# Side-chain requirements of a minibinder against a TraR/DksA regulator

A cysteine, lying in an acidic loop beside a helix, is the most distinctive residue of the site considered here. The target is a transcriptional regulator of the TraR/DksA family from Alkalimonas, and the binder is a 68-residue miniprotein of three helices. All structures are computed, and every effect on binding is judged from a model's assessment of the interface rather than measured.

Target sequence: MSIRLNQLRTRLLEEQQQLQQHIAHVLAGQPSLDYQQLHLKLQQLPLPRWPELLLHWHTPELRGPSKRLEAVQAALSQMEIGLYGICCDCENRIEAKRLERDPAEQRCAQCRFSG

Starting binder: SEEEIEEEEERIMRAAKAIKRKVKAGEARVNPEKIIREILEVMEQVRGHPRLAFLRVQMRALLDKILG

Structure prediction before any mutation:
């Protein structure tokens, strides 16, 4: 279990880094004044604060990556506090196959599909 | 102190759990403004507690459901 948890944690940390790099690349590669202002603001924030700003800032092409970054960070914080793999709705354990497929999964199958 | 931080984090987690129960019970249909205010307060409190970042995701999902 702890070896498997470490593997899932490593996958999440790698994805977090890739998302940070992707978001920064998109912002740096666009000559838009709006994107340049967002990029400057992000540079002043620690990575855990990025999803809040990104999701508030109207940037349609970054909405998906921003939501994914937030989900990845949520899973990592659950690992820190000892709640990883607990369904956010019913507090039962999330199925191992679901966590293998997506380490950032927040709901068990029952809660995902019934509500 | 570390004890004070843990107590505050437990209070924030209880507040978030209470909000989830209220929304499930339909209280957001009766008084959405109050529930939205409670959600935003938890999201603000989480900013000082990095270990609780997962609550921000849960609260945003509830907010989207109420506003959607």
């Amino acid at each position: 279990m702890s070896i498997r948890l470490n593997q899932l944690r490593t996958r999440l940390l790698e994805e977090q880094q890739q998302l940070q790099q992707h978001i920064a690349h998109v912002l740096a590669g666009q000559p838009s004044l709006d994107y340049q202002q967002l990029h400057l603001k992000l540079q002043q924030l620690p990575l855990p604060r990025w999803p809040e700003l990104l999701l508030h800032w109207h940037t349609p092409e970054l909405r998906g990556p921003s939501k994914r970054l937030e989900a990845v960070q949520a899973a990592l914080s659950q690992m820190e506090i000892g709640l990883y793999g607990i369904c956010c709705d019913c507090e039962n354990r999330i199925e191992a196959k679901r966590l293998e497929r997506d380490p950032a999964e927040q709901r068990c199958a029952q809660c995902r599909f019934s509500g | 102190s570390e004890e004070e931080i843990e107590e505050e984090e437990e209070r924030i987690m209880r507040a978030a759990k209470a909000i989830k129960r209220k929304v499930k019970a339909g209280e957001a249909r009766v008084n959405p403004e109050k529930i939205i205010r409670e959600i935003l307060e938890v999201m603000e409190q989480v900013r000082g507690h990095p270990r609780l970042a997962f609550l921000r995701v849960q609260m945003r999902a509830l907010l989207d459901k109420i506003l959607g």

In the starting model, binder helix 3 lies against the target helix that carries E70, A74, S77, Q78 and I81. Binder F54 and V57 provide nonpolar contact, while R56 and R60 form salt bridges with target E70. The loop cysteine, target C88, meets binder Q58 and accepts a backbone hydrogen bond from binder K20. Each mutant is made from, and compared with, the best design so far, called the template.

## Helix 3 between target E70 and C88

V57I, in helix 3, is predicted to leave the stability of the complex unchanged. Valine rests against target E70 and A74, whereas isoleucine touches E70 and A71. Both are branched and nonpolar, and the extra carbon seems only to exchange one alanine neighbour for another. The starting design remains the template.

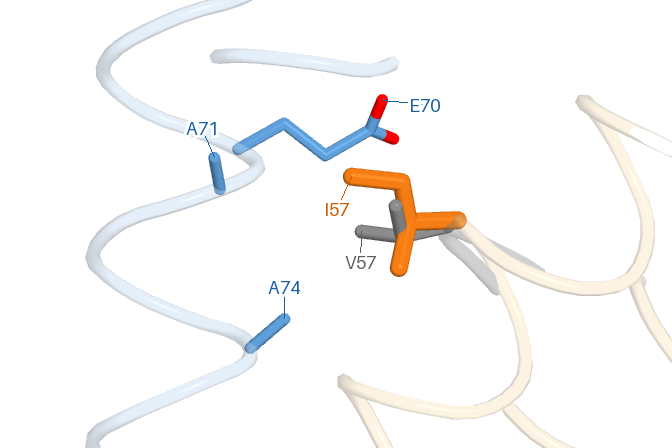
V57I beside target E70, A71 and A74, with the old side chain in gray, the new one in orange and target residues in blue. In every panel, a dashed line is a polar contact in that particular model; only those that persist from model to model count as bonds in the text.

For R60Q, a turn further along the helix, the predicted effect is neutral, and the substitution is not kept. Arginine lies against target L55 and pairs with E70, while glutamine finds no lasting partner, and binder V57 also loses target A74. The salt bridge may be worth little because water competes for both charges.

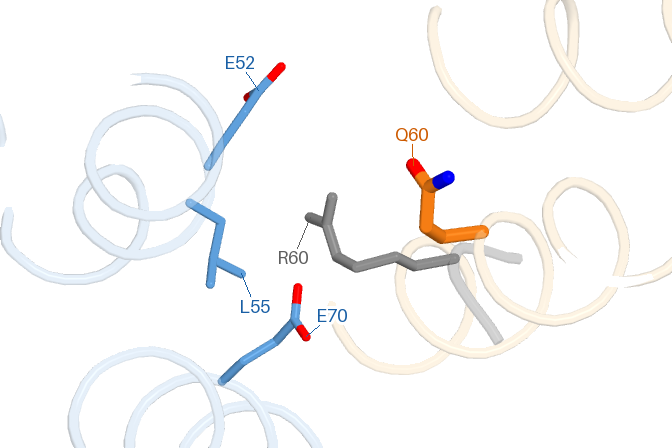
R60Q with target E52, L55 and E70.

Q58V is predicted to stabilize the complex, and this mutant becomes the template. Both side chains reach from helix 3 to target C88, but valine offers the cysteine a compact hydrocarbon surface in place of a flexible, polar one. Binder K20 also gains a hydrogen bond to the backbone of target D89, and binder V57 reaches target Q106. A plausible reading is that the shorter side chain lets the binder settle more snugly against the target's loops.

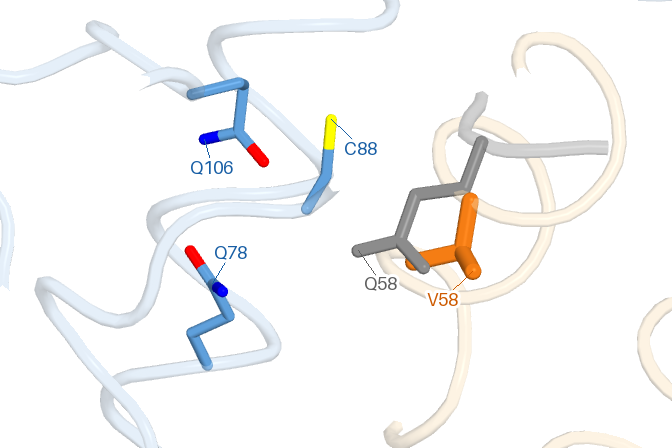
Q58V among target Q78, C88 and Q106.

The predicted effect of L40E+G48D+V57I is positive, and all three substitutions are carried forward. Binder I57 retains the valine's contacts with target E70, A74 and Q106 and adds A71. Positions 40 and 48, in helix 2, make no consistent contact with the target before or after. The added packing is the visible change, but V57I alone is neutral in the starting design, so the gain cannot be assigned to it.

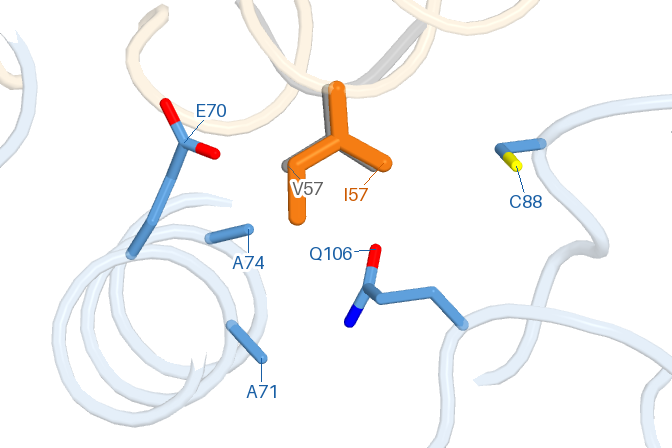
V57I with target E70, A71, A74, C88 and Q106.

## The junction of helices 2 and 3

F54V, near the beginning of helix 3, is predicted to destabilize the complex, so phenylalanine stays. Its ring contacts target A74, Q78 and L83. Valine touches A74, S77 and Q78 and preserves the backbone hydrogen bond to S77, but falls short of L83. Binder R51 and A53 gain polar contacts, while K20 loses target D89 and I57 loses target A71. The new contacts apparently cannot replace the broad nonpolar surface of the ring.

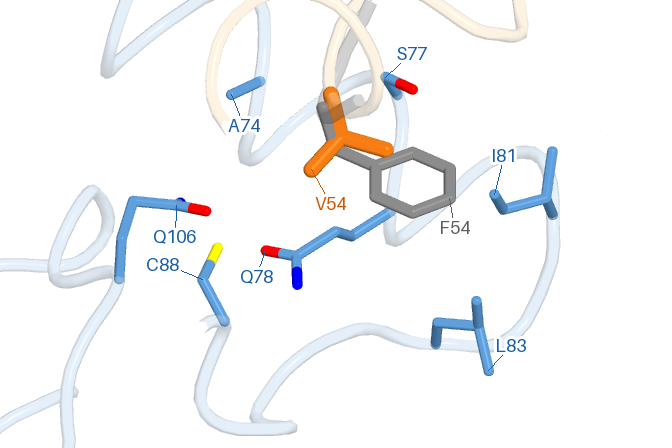
F54V against target A74, S77, Q78, I81 and L83.

With R47L, late in helix 2, predicted stability is about the same and the template stands. Leucine keeps the arginine's packing against target R49 and E52 but cannot form its salt bridge with E52. Elsewhere, binder K20 gives up its hydrogen bonds to the cysteine loop, binder R51 pairs with target E80, and binder A53 meets target Q73. These changes may offset one another, or may each matter little.

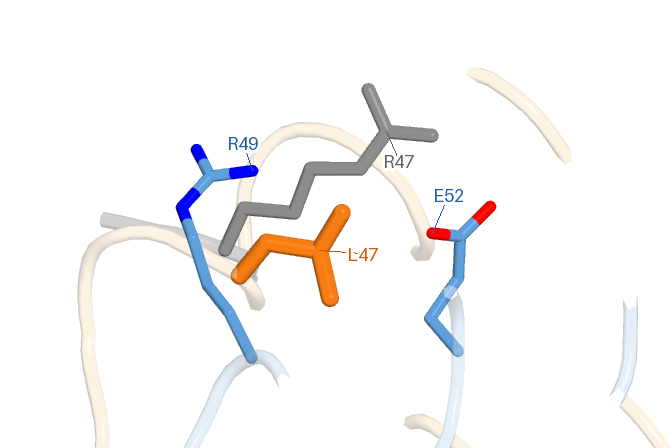
R47L next to target R49 and E52.

L52A has a negative predicted effect and is discarded. The leucine, in the loop leading into helix 3, only grazes target S77 and I81, and alanine retains just the faint contact with S77. So small a difference does not readily explain the result. Leucine may help to support the binder's own loop, although the target contacts cannot establish this.

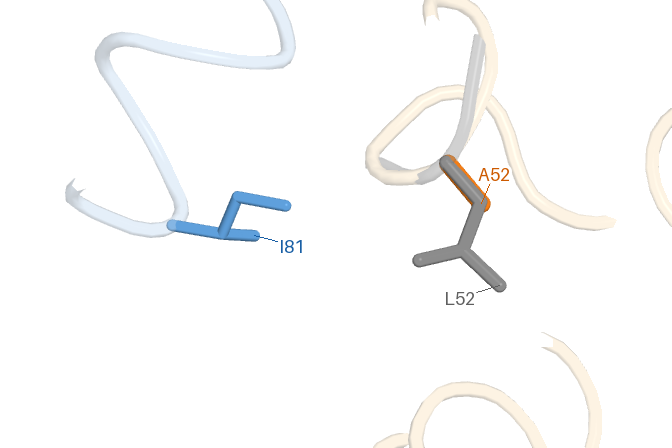
L52A near target I81.

## Helix 3 and the cysteine loop

The reversion I57V makes no appreciable difference to predicted stability, and isoleucine is retained. Valine keeps target E70, A74 and Q106 and exchanges A71 for C88, while binder R56 gains hydrogen bonds to target Q73 and the backbone of P48. The two branched residues again appear interchangeable. By inference, the earlier gain from L40E+G48D+V57I owes more to one or both acidic substitutions, for reasons the contacts do not reveal.

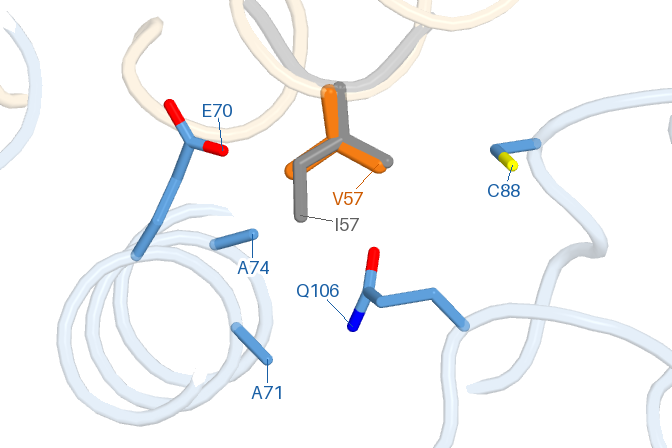
I57V among target E70, A71, A74, C88 and Q106.

K20L+R51V+R60H is predicted to destabilize the complex severely and is not adopted. In the template, K20 of helix 1 donates hydrogen bonds to the backbone of target C88 and D89 and pairs with E91. Binder R51 extends from its loop to target E80, and binder R60 pairs with target E70. The mutant cannot be placed reliably on the target, so its contacts are unknown. Removing three positive charges opposite an acidic surface is a plausible cause, but no single substitution can be blamed.

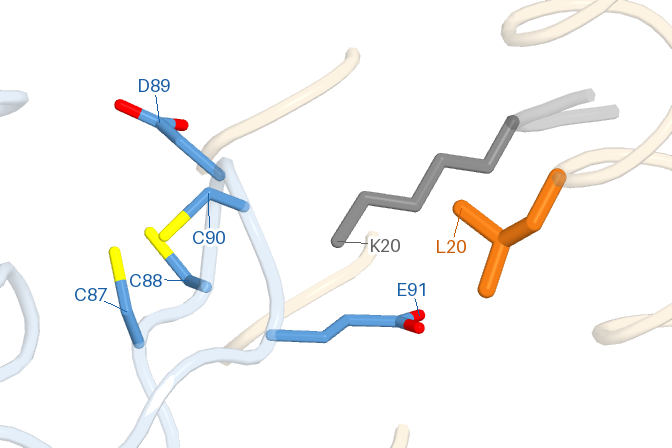
K20L, with the mutant laid onto the template's pose, beside target C87, C88, D89, C90 and E91.

A61G, in helix 3, is neutral in the prediction and leaves the template as it is. Alanine lightly brushes target D89 and R107, and glycine only R107. Binder R51 gains a salt bridge with target E80 as binder I57 slips away from target A71. The methyl group seems too peripheral for its removal to matter.

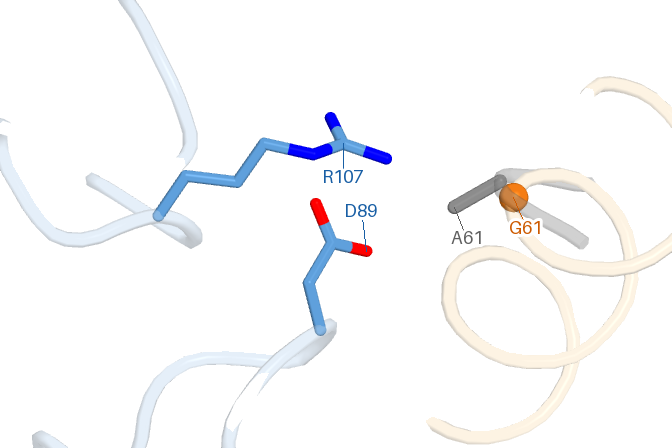
A61G with target D89 and R107.

For L52F+A53Q+R60F the predicted effect is negative, and none of the substitutions is kept. Positions 52 and 53 previously make only marginal contact, whereas F52 now lies against target I81 and Q53, in helix 3, hydrogen bonds to the backbone of target P48. F60 replaces the salt bridge to target E70 with a glancing touch, and binder K20 no longer rests on target D89. Added bulk around the start of helix 3 may cost more than it returns, though the three effects cannot be separated.

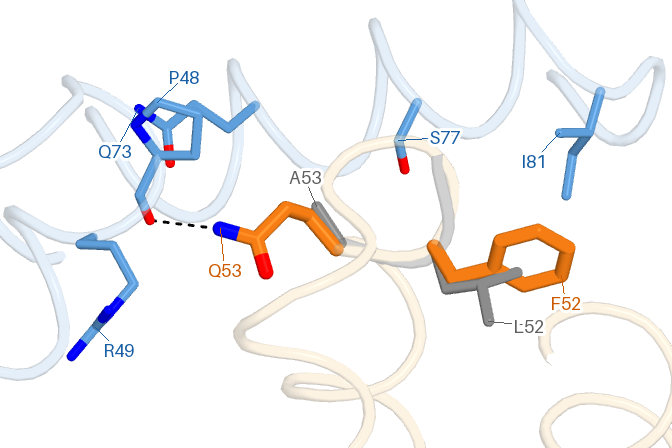
A53Q and L52F with target P48, R49, Q73, S77 and I81.

A61M is predicted neither to stabilize nor to destabilize the complex, so alanine remains. Where alanine scarcely reaches the target, methionine extends onto C88 and D89, and binder K24 gains a salt bridge with target D89 and a hydrogen bond to its backbone. Contacts at this rim may only just repay the cost of ordering long, flexible side chains.

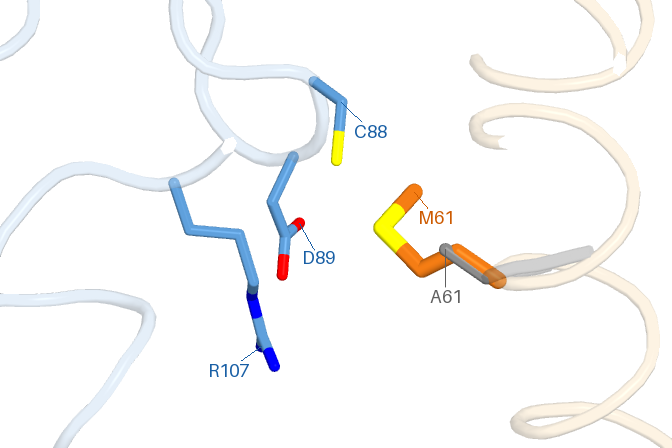
A61M beside target C88, D89 and R107.

## The face opposite the target helix and the binder's loops

A strongly negative predicted effect follows from P50E+F54V+R56F, which is set aside. In the template, loop residue P50 skims target S77, binder F54 covers target A74, Q78 and L83, and R56 in helix 3 forms salt bridges with target E52 and E70. No dependable arrangement of the complex emerges for the mutant. F54V is already unfavorable alone, and the other substitutions may compound it by loosening the loop and making the binder more negative near an acidic surface.

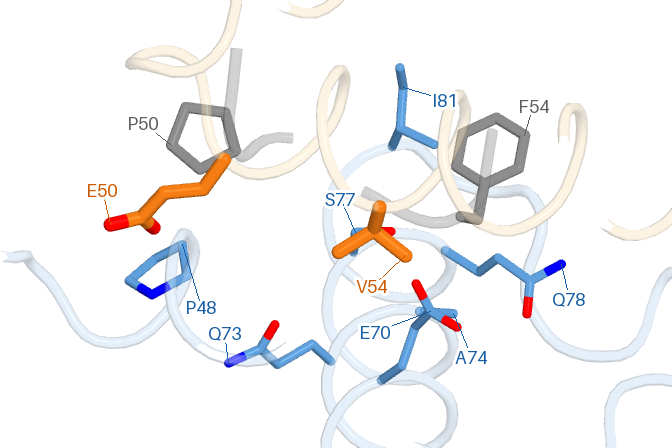
F54V and P50E, with the mutant laid onto the template's pose, near target P48, Q73, A74, S77, Q78 and I81.

R60D leaves predicted stability essentially unchanged and is not carried forward. The salt bridge to target E70 gives way to an aspartate close to that same negative charge, and binder I57 loses target A71. Tolerance of a full charge reversal suggests that position 60 is exposed enough for solvent to screen attraction and repulsion alike.

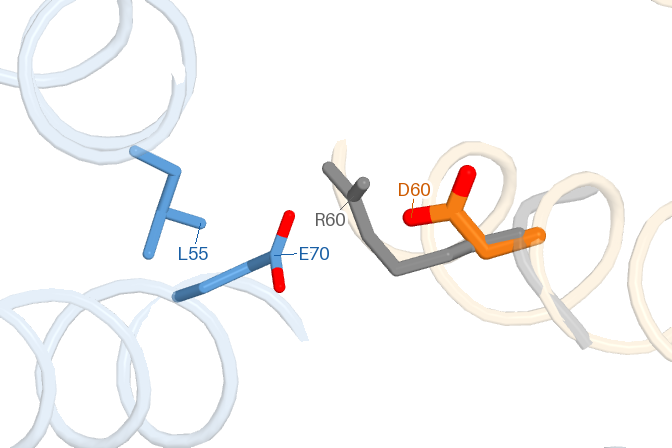
R60D with target L55 and E70.

The predicted effect of A61N is negligible, and the template is unchanged. Like alanine, asparagine only skirts target D89 and R107, adding a faint contact with C88, while binder I57 again parts from target A71. With glycine, methionine and asparagine all tolerated, position 61 shows no evident preference for size or polarity.

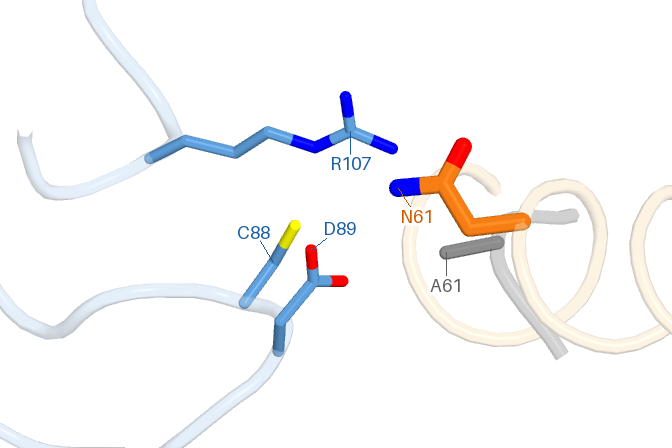
A61N near target C88, D89 and R107.

I57K is predicted to destabilize the complex greatly, so isoleucine stays. Lysine still lies along target E70, A71 and Q106 but loses A74, and it forms no salt bridge with E70. Binder K20 also lets go of target D89. The likely penalty is that of placing an unpaired charge in a sheltered position, which would fit the equal acceptance of valine and isoleucine there.

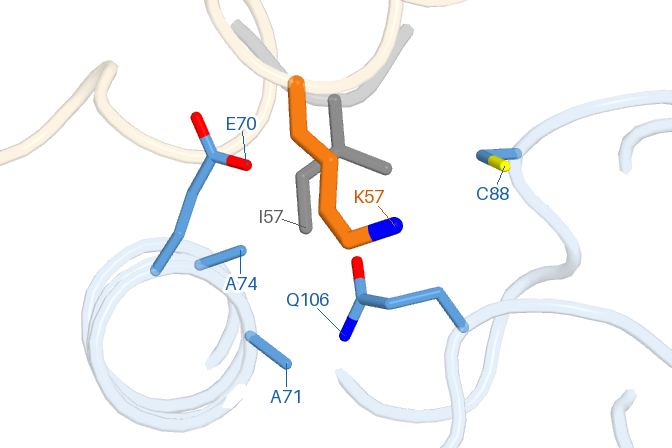
I57K among target E70, A71, A74, C88 and Q106.

R60Q, now made in the current template, again has a neutral predicted effect and is not retained. Glutamine gives up the salt bridge with target E70 without finding another partner, and the contact between binder I57 and target A71 lapses. The ion pair thus appears dispensable in both backgrounds.

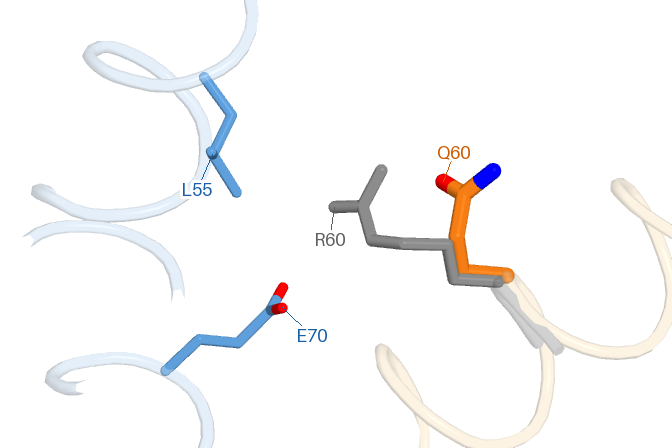
R60Q beside target L55 and E70.

N31S produces no clear change in predicted stability, and asparagine is kept. Neither residue engages the target from this position in the loop between helices 1 and 2. Binder K20 nevertheless loses its packing and hydrogen bond with target D89, which suggests that these contacts can come and go at little cost.

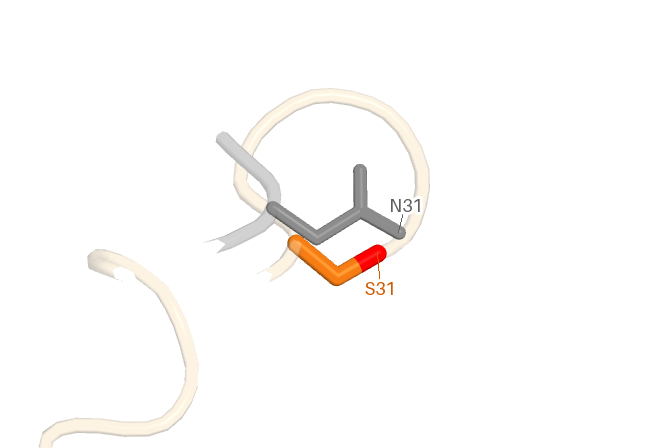
N31S, with no target residue close enough to be drawn.

For R51K+F54T+R60V the predicted effect is strongly negative, and the template stands. Binder K51 keeps the arginine's contact with target E80, adding I81 and a backbone hydrogen bond to S77. T54, like valine before it, holds target A74, S77 and Q78 but misses L83. V60 loses target E70, and binder K20 loses its hydrogen bonds to the cysteine loop. Given the single mutants at positions 54 and 60, replacing the ring with a small polar residue is the leading suspect, although F54T is not tested alone.

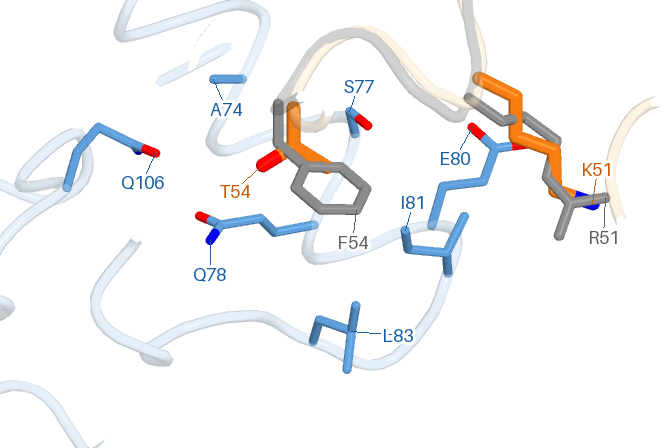
F54T and R51K with target A74, S77, Q78, E80, I81 and L83.

## The interface as a whole

The best design is the starting binder with L40E+G48D+V57I+Q58V. Its interface is modelled with confidence, and its complex is predicted to be much more stable than the starting one.

Final binder: SEEEIEEEEERIMRAAKAIKRKVKAGEARVNPEKIIREIEEVMEQVRDHPRLAFLRIVMRALLDKILG

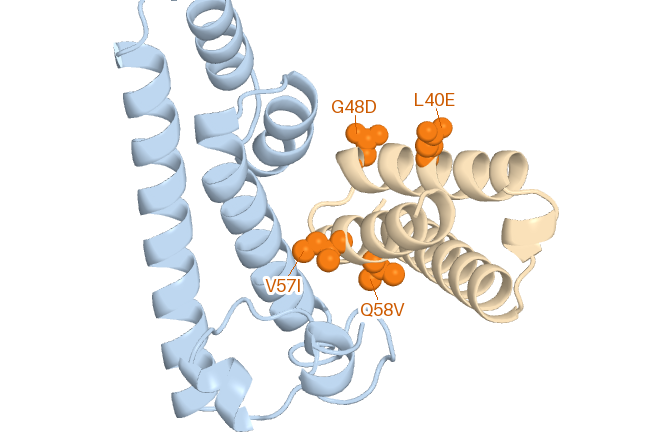
The whole final complex, with the target in pale blue, the binder in pale orange and the side chains that differ from the start as orange spheres.

The predictions favor a nonpolar core on binder helix 3. Position 54 does best with phenylalanine, which spans target A74, Q78 and L83. Position 57 takes either valine or isoleucine against target E70, A74 and Q106, and position 58 prefers valine to glutamine against target C88. Leucine is favored at loop position 52 despite its slight contact. The acidic pair E40 and D48 is also worth retaining, although the separate contributions of its members are unresolved.

Around this core, binder K20, R47, R51, R56 and R60 face the target's acidic residues. The arginines at 47 and 60 can each be replaced with little predicted effect, and position 61 is similarly permissive. K20, R51 and R56 are changed only in combinations, all strongly unfavorable, so keeping them is the cautious choice. Above all, the predictions argue against shrinking F54 or L52, placing lysine at position 57, and stripping several positive charges from the rim at once.